Substitutions in a nanobody designed against an Xre/MbcA/ParS-like antitoxin

The target is the antitoxin Xre/MbcA/ParS-like toxin-binding domain-containing protein from Parazoarcus communis.

Target sequence, possibly a single domain: MCLRDTAAMKLTRRRAMDCETLPDFSRLSEDERASYIDELAHDVWSDSDAAVQYLTTPSKHFGGVSPVDISRSSDGASKVCIQLFRLYYGIFQ

Starting nanobody, numbered sequentially along the chain: QVQLQESGGGLVQAGDSLRLSCAASGRISSSYAMGWFRQAPGKEREFVAGIRLSIGVTHYADFVKGRFTISRDNVKNTVYLQMNSLKPEDTAVYYCAAGERRGRGTWDSGWDYWGQGTQVTVSS

Here is the predicted structure of the unmutated complex.
């Protein structure tokens, strides 16, 4: 079982995310990857300003690249998706 | 208050392209998105495309991906809808919308401001 079921987690799961249903980002375009990550971030962060700040802030976790920028590549989108998943469940503090 | 003015509609033939514009006036928040909806006679208004103004990330309805492109010019407070390979079923009044998107990522509801609409007619 990948996820614990809560009200906030149910909303995230209804937007097509748990670890067993990640999209195959290699089959998506750069815009489709960015769109997916944008929607996921806005599900994870209830405040749109907070979601935007996350998406645009360069992160050492991504080698100094912002989540929205690195998410244009297939590998980058996967990494951002995993980080959002971990943030949502409180795995990283 | 935000006011929205669409332009660029008209009559074209199937296969043609058309570019719609929507100019926004008033105070635009960094959390705002702008988007396009359309409504054909006897049908419900449906989402076409949207863009987050702060970061430029775009979202498309499944039925128009690959044919339509939304873009922005934040200096002019204007968004554009480039519509290529038009089909008779694209015939509709196209509405510009804007709103503060504060969380959930549904693009088909929750829009605060609407333009008057611009008619697009595609003949076969």
């Amino acid at each position: 079982m990948c996820l614990r079921d809560t009200a906030a987690m149910k909303l995230t799961r209804r937007r097509a995310m748990d670890c067993e249903t990640l999209p195959d980002f290699s089959r998506l375009s750069e815009d489709e990857r960015a769109s997916y990550i944008d929607e996921l971030a806005h599900d994870v962060w209830s405040d749109s300003d907070a979601a935007v700040q996350y998406l645009t802030t360069p992160s050492k976790h991504f080698g100094g690249v912002s989540p929205v920028d690195i998410s244009r590549s297939s590998d980058g989108a996967s990494k951002v998706c995993i980080q959002l998943f971990r943030l949502y469940y409180g795995i990283f503090q | 208050q935000v006011q929205l003015q669409e332009s660029g509609g008209g009559l074209v033939q199937a296969g043609d392209s058309l570019r719609l514009s929507c100019a926004a006036s008033g105070r635009i928040s960094s959390s705002y998105a702008m988007g396009w909806f359309r409504q054909a006679p006897g049908k419900e208004r449906e989402f076409v495309a949207g863009i987050r103004l702060s970061i430029g990330v775009t979202h498309y309805a499944d039925f128009v991906k690959g044919r339509f492109t939304i873009s922005r010019d934040n200096v002019k407070n204007t968004v554009y809808l480039q519509m290529n390979s038009l089909k008779p079923e694209d015939t509709a009044v196209y509405y510009c919308a804007a709103g503060e998107r504060r969380g959930r990522g549904t693009w088909d509801s929750g829009w605060d401001y609407w333009g008057q609409g611009t008619q697009v007619t595609v003949s076969s």

All structures and binding effects described here are computational predictions that experiments would have to confirm.

Round 1 tests R52K in the binder's CDR2, and the predicted effect is negative. R52 lies against target D38 and H42, forming a salt bridge with the first and a hydrogen bond with the second. With lysine, the complex cannot be modelled reliably. Since the charge is preserved, the site probably also depends on arginine's flat guanidinium group, which can donate several hydrogen bonds at once.

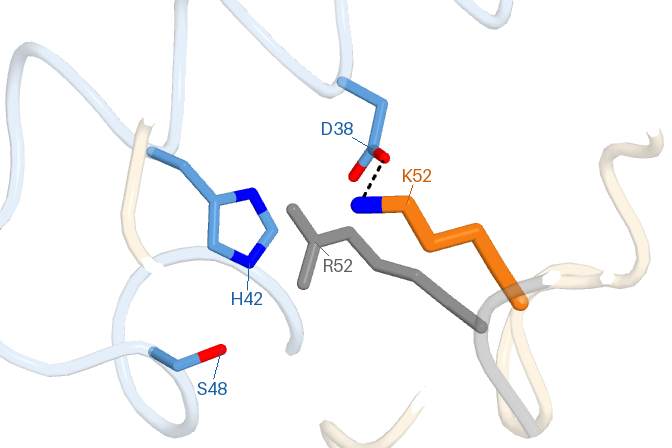
R52K near target D38, H42 and S48, with the old side chain in gray, the new one in orange and target residues in blue. The close-ups each come from a single predicted structure, whose polar contacts are dashed; the text counts only contacts that most of the models share.

Round 2 introduces G105Q in CDR3, with a negative predicted effect. G105 has no consistent contact with the target, yet the variant lacks a dependable binding pose. The contacts do not explain this, although the loop may need glycine's small size or backbone freedom.

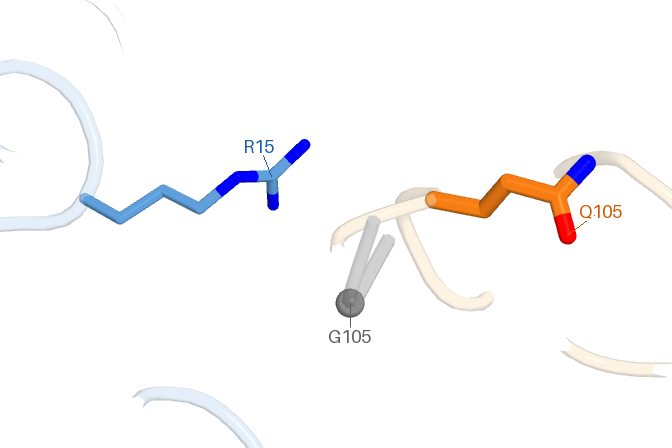
G105Q overlaid on the earlier design's pose, near target R15.

For R104H with G105S in round 3, the predicted effect is negative. Binder R104 only grazes target R15, H42 and D43, and the variant cannot be placed with confidence. Losing a positive charge near D43 or losing the glycine could be responsible. The starting design remains the running best.

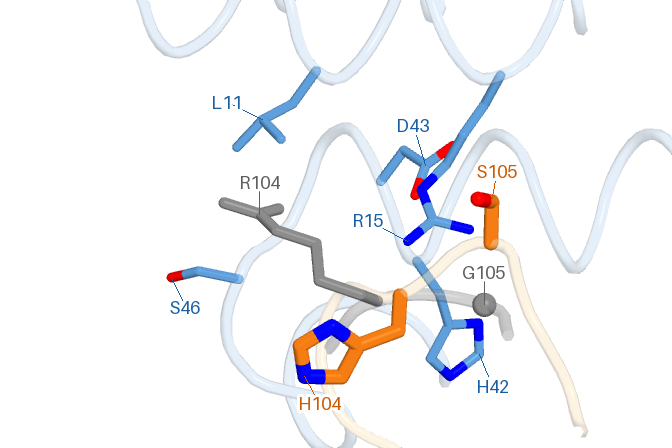
R104H and G105S overlaid on the earlier design's pose, near target L11, R15, H42, D43 and S46.

Round 4 pairs R52H with S54G, and the predicted effect is strongly negative. No reliable pose emerges. Histidine is shorter than arginine and mostly uncharged, making it an unlikely replacement in the salt bridge to target D38. Binder S54 only brushes target V52, but its share in the result cannot be separated.

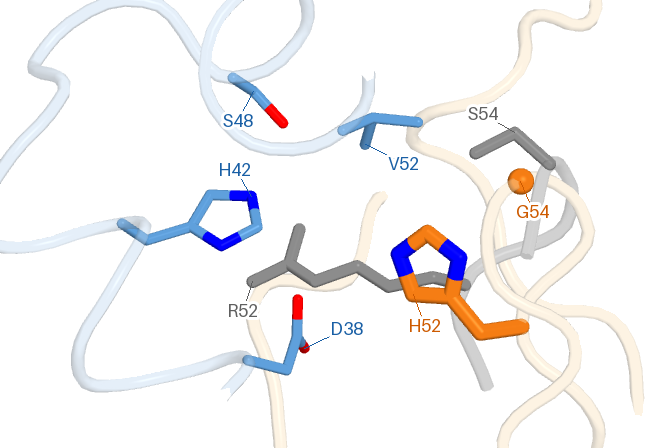
R52H and S54G near target D38, H42, S48 and V52.

In round 5, R52Y and R102S together have a strongly negative predicted effect. Tyrosine offers no charge to target D38, and serine removes a CDR3 arginine that lightly touches the target's S46–S48 stretch. The resulting pose is uncertain, perhaps because two positive charges have been withdrawn from an acidic surface.

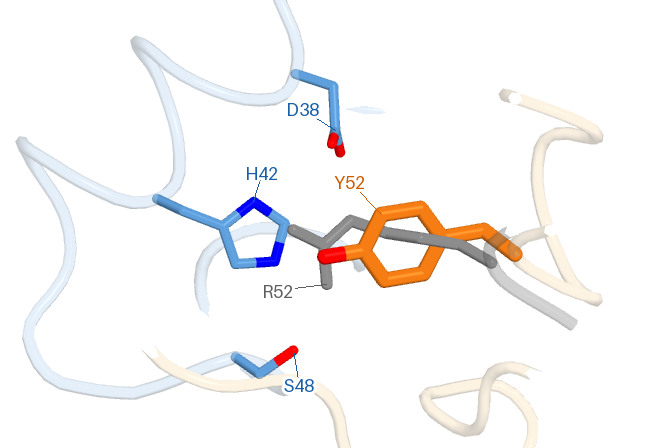
R52Y near target D38, H42 and S48.

Round 6 combines I55S with R101P, and the predicted effect is positive. Binder I55 rests on target T56, whereas serine only skims T56, V68 and R72. Binder R101 makes a backbone hydrogen bond to target S48, while proline merely grazes H42. The gains appear elsewhere: binder S31 in CDR1 now lies against target S48 and D49, and binder E100 against S48. Proline may settle CDR3 into a more suitable shape, but neither substitution is tested alone. Both are carried forward in the new running best.

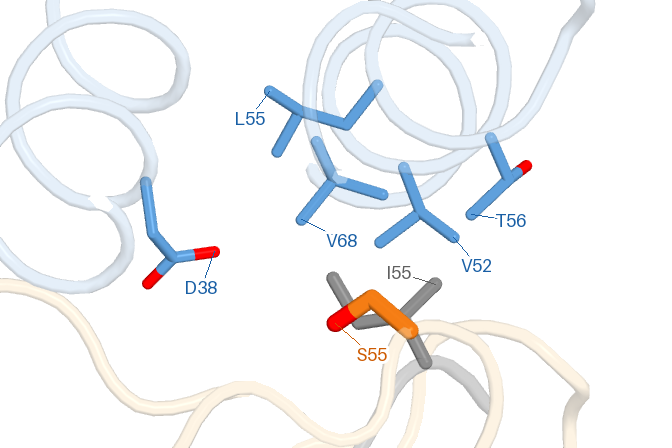
I55S near target D38, V52, L55, T56 and V68.

Round 7 applies R52W and G56Y, for a strongly negative predicted effect. Tryptophan cannot reproduce the salt bridge to target D38, and tyrosine adds bulk at a CDR2 glycine that has no lasting target contact. Either could account for the absence of a credible pose.

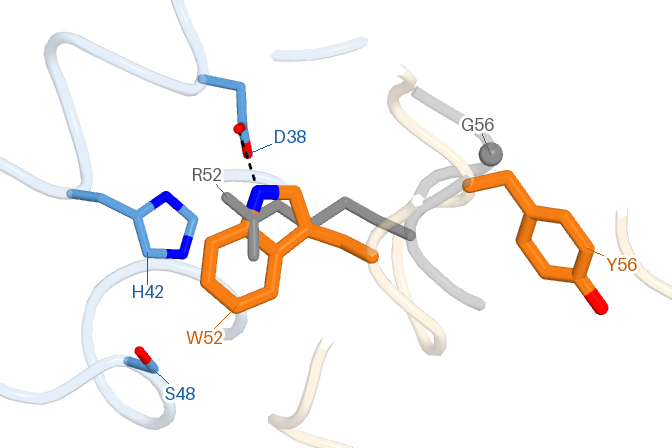
R52W near target D38, H42 and S48.

With R52E and H59K in round 8, the predicted effect is strongly negative. In the running best, binder H59 hydrogen bonds to target S35 and D38 and sits against S35 and E39. The variant has no trustworthy pose. Glutamate at position 52 would be expected to repel D38, and a lysine at 59 evidently does not rescue the pair.

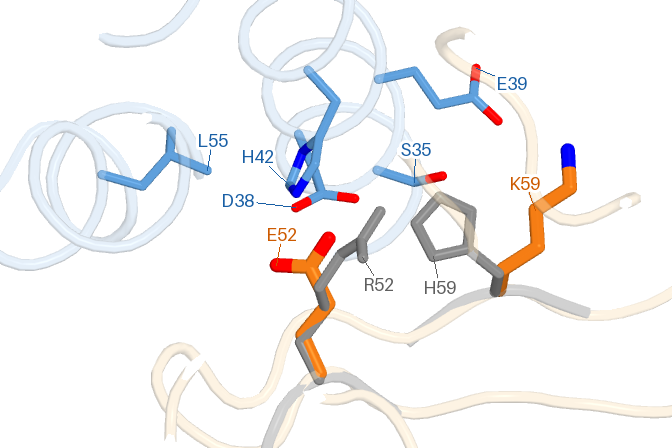
H59K and R52E overlaid on the earlier design's pose, near target S35, D38, E39, H42 and L55.

Round 9 tests R52A with R104I, and the predicted effect is strongly negative. Binder R104 forms a salt bridge with target D43 in the running best, so the pair removes both this bridge and the one from R52 to D38. Neither nonpolar replacement can complement a carboxylate, which plausibly explains why no pose is well supported.

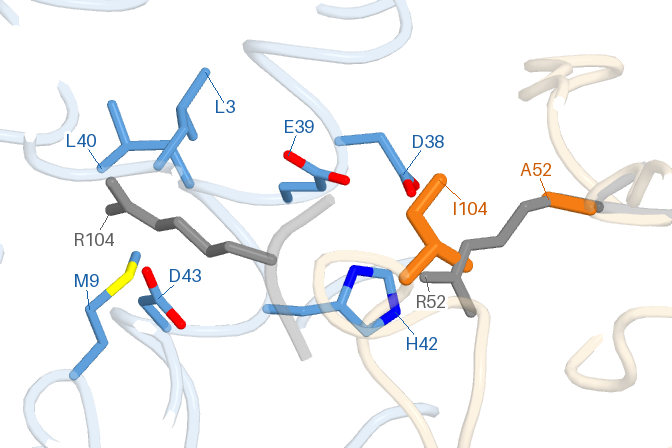
R104I and R52A overlaid on the earlier design's pose, near target L3, M9, D38, E39, L40, H42 and D43.

R102V and R104H, in round 10, give a negative predicted effect. In the running best, binder R102 hydrogen bonds to the backbone of target H42, W45 and S46. Valine has no side-chain donors and keeps no stable contact. At position 104, the salt bridge to target D43 dwindles to a faint touch from histidine. Both losses suggest that long, hydrogen-bonding side chains suit this region.

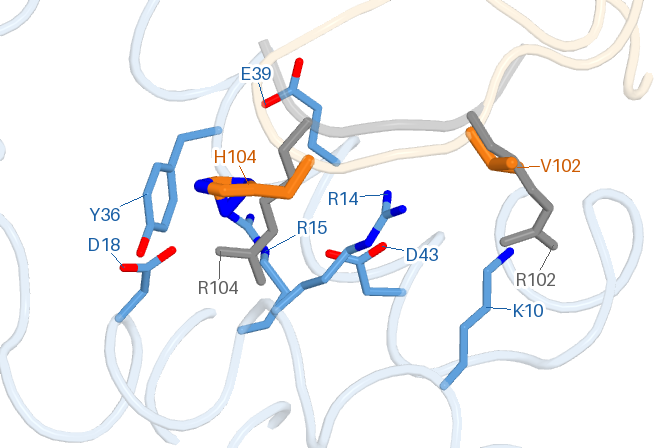
R104H and R102V near target K10, R14, R15, D18, Y36, E39 and D43.

Round 11 joins S31R to R104L, with a strongly negative predicted effect. Binder S31 fits against target S48 and D49 and hydrogen bonds to D49. The variant cannot be positioned reliably. Arginine may be too large for this spot despite its complementary charge, but leucine also gives up the salt bridge to target D43, leaving the cause open.

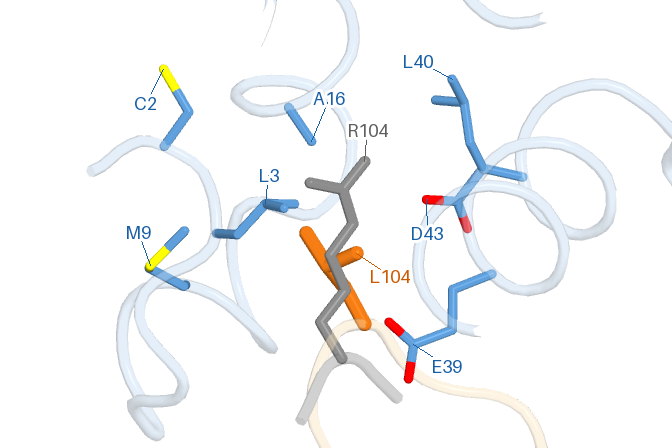
R104L near target C2, L3, M9, A16, E39, L40 and D43.

Round 12 makes the substitution S55Y, and the predicted effect is strongly positive. Where serine hardly reaches the target, tyrosine lies against D38, V52, L55, T56 and V68 and hydrogen bonds to D38 and H42. Its ring appears to cover a largely nonpolar patch while its hydroxyl reaches the polar residues alongside. Binder R102 also gains contact with target D47. This variant becomes the running best.

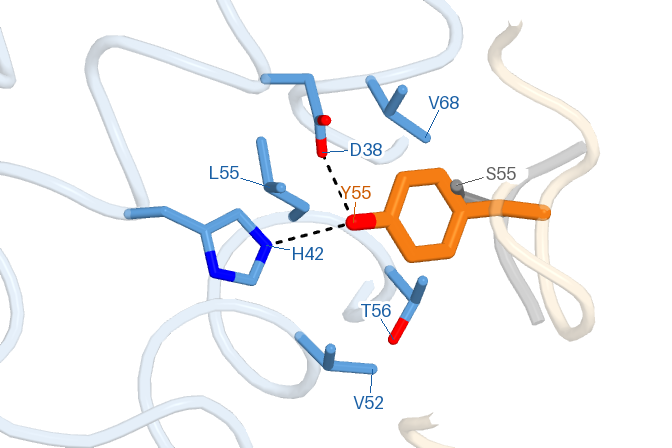
S55Y near target D38, H42, V52, L55, T56 and V68.

For V57Q in round 13, the predicted effect is negative. Binder V57 sits on A34, S35 and D38 of a target helix. Glutamine keeps these contacts and adds a hydrogen bond to target D31. In CDR3, R102 trades its contact with target D47 for a hydrogen bond to the S46 backbone, and R104 regains the D43 salt bridge, which the running best lacks. These contacts do not explain the decline, though a flexible polar side chain may suit the site less than compact valine.

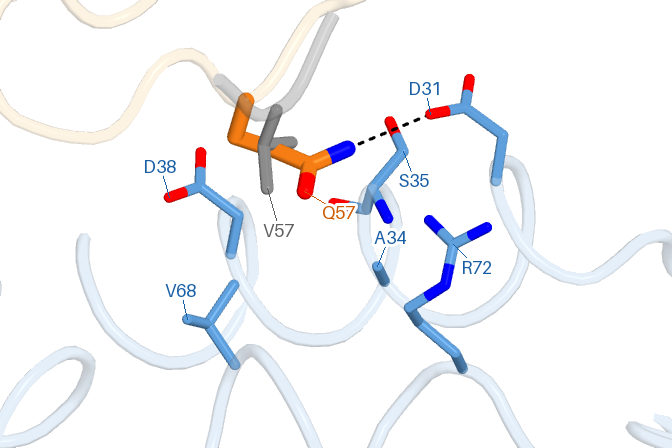
V57Q near target D31, A34, S35, D38, V68 and R72.

Round 14 combines Y55I with E100P, and the predicted effect is strongly negative. Isoleucine retains only the contact with target T56, losing tyrosine's hydrogen bonds and broad coverage. Proline removes the charge that binder E100 holds near the similarly charged target D49, but also most of its contact with S48. The hydrogen bond from binder R102 to S48 gives way to one with the S46 backbone. The loss of tyrosine is the likelier cause, though it is not isolated.

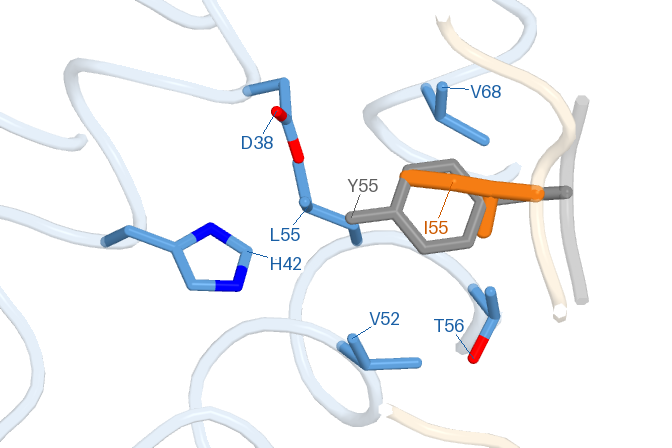
Y55I near target D38, H42, V52, L55, T56 and V68.

In round 15, Y55H with W107S has a negative predicted effect. Histidine keeps a hydrogen bond to target D38 and touches T56 and V68, but loses H42, V52 and L55, suggesting that the smaller ring only partly fills the site. Binder W107 grazes target D38 and E39, while serine makes no regular contact. Binder R102 loses target D47 and S48. New hydrogen bonds involving backbone atoms, from binder S31 to S48 and from binder R102 and G103 to D43, apparently do not compensate.

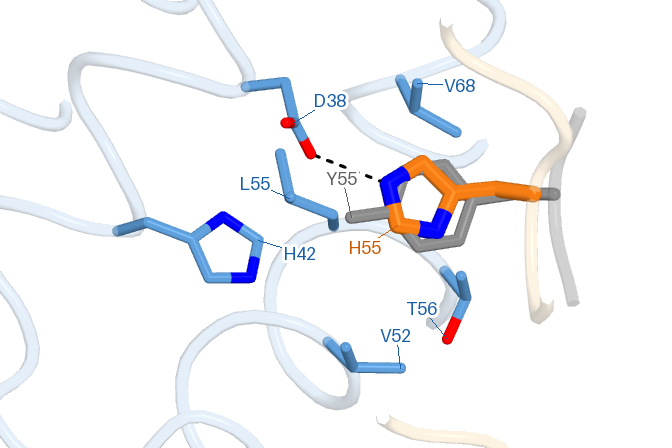
Y55H near target D38, H42, V52, L55, T56 and V68.

Round 16 tests V57A, and the predicted effect is negative. Alanine still touches target D38 but no longer reaches A34 or S35, although binder T58 gains a backbone hydrogen bond to S35. Taken with V57Q, this suggests that the helix surface favors a nonpolar side chain of about valine's size.

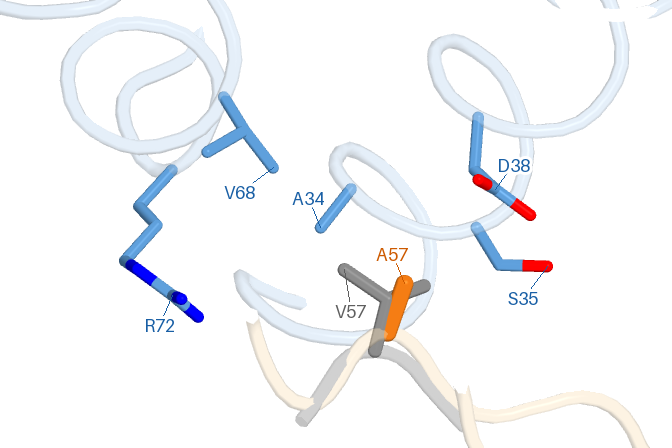
V57A near target A34, S35, D38, V68 and R72.

Round 17 pairs R52L with G105L, for a strongly negative predicted effect. Leucine at binder position 52 cannot form the salt bridge to target D38, and at 105 it adds bulk where glycine just brushes target E39. No convincing pose is found, in line with earlier substitutions at both positions.

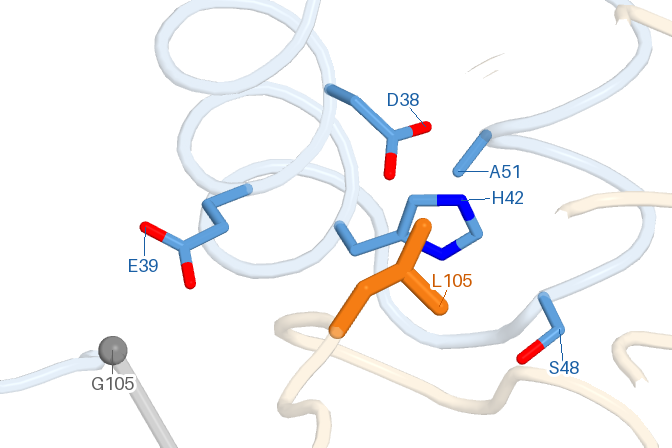
G105L overlaid on the earlier design's pose, near target D38, E39, H42, S48 and A51.

The best design overall is that of round 12, which differs from the start by I55Y and R101P. Its predicted binding is much improved, and its interface is modelled with moderate confidence.

Final sequence: QVQLQESGGGLVQAGDSLRLSCAASGRISSSYAMGWFRQAPGKEREFVAGIRLSYGVTHYADFVKGRFTISRDNVKNTVYLQMNSLKPEDTAVYYCAAGEPRGRGTWDSGWDYWGQGTQVTVSS

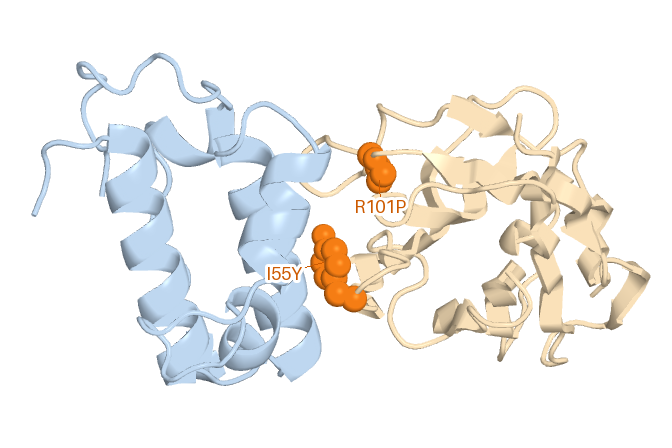
The whole final complex, with the target in pale blue, the binder in pale orange and side chains that differ from the start as orange spheres.

The predictions favor a binder whose CDR2 gathers around target D38. This takes arginine at position 52 for the salt bridge, tyrosine at 55 to cover the target's V52, L55, T56 and V68 while hydrogen bonding to D38 and H42, and valine at 57 against A34 and S35. Binder H59 adds hydrogen bonds to S35 and D38. At the neighboring target segment, the favored design uses a small polar S31 against D49, E100 against S48, and R102 to reach the H42 backbone, D47 and S48. It also carries proline at 101, whose benefit is never isolated, and arginine at 104, which rests on target A16 in the final model.

The predictions argue against replacing binder R52, even with lysine, against smaller side chains at Y55, and against making V57 shorter or longer and polar. They also disfavor adding a side chain at G105 and, on evidence from paired substitutions only, removing the arginines at 102 and 104. On this acidic surface, an extra hydrogen bond does not by itself improve predicted binding, and the clearest gain comes from a side chain that combines broad packing with well-placed polar contacts.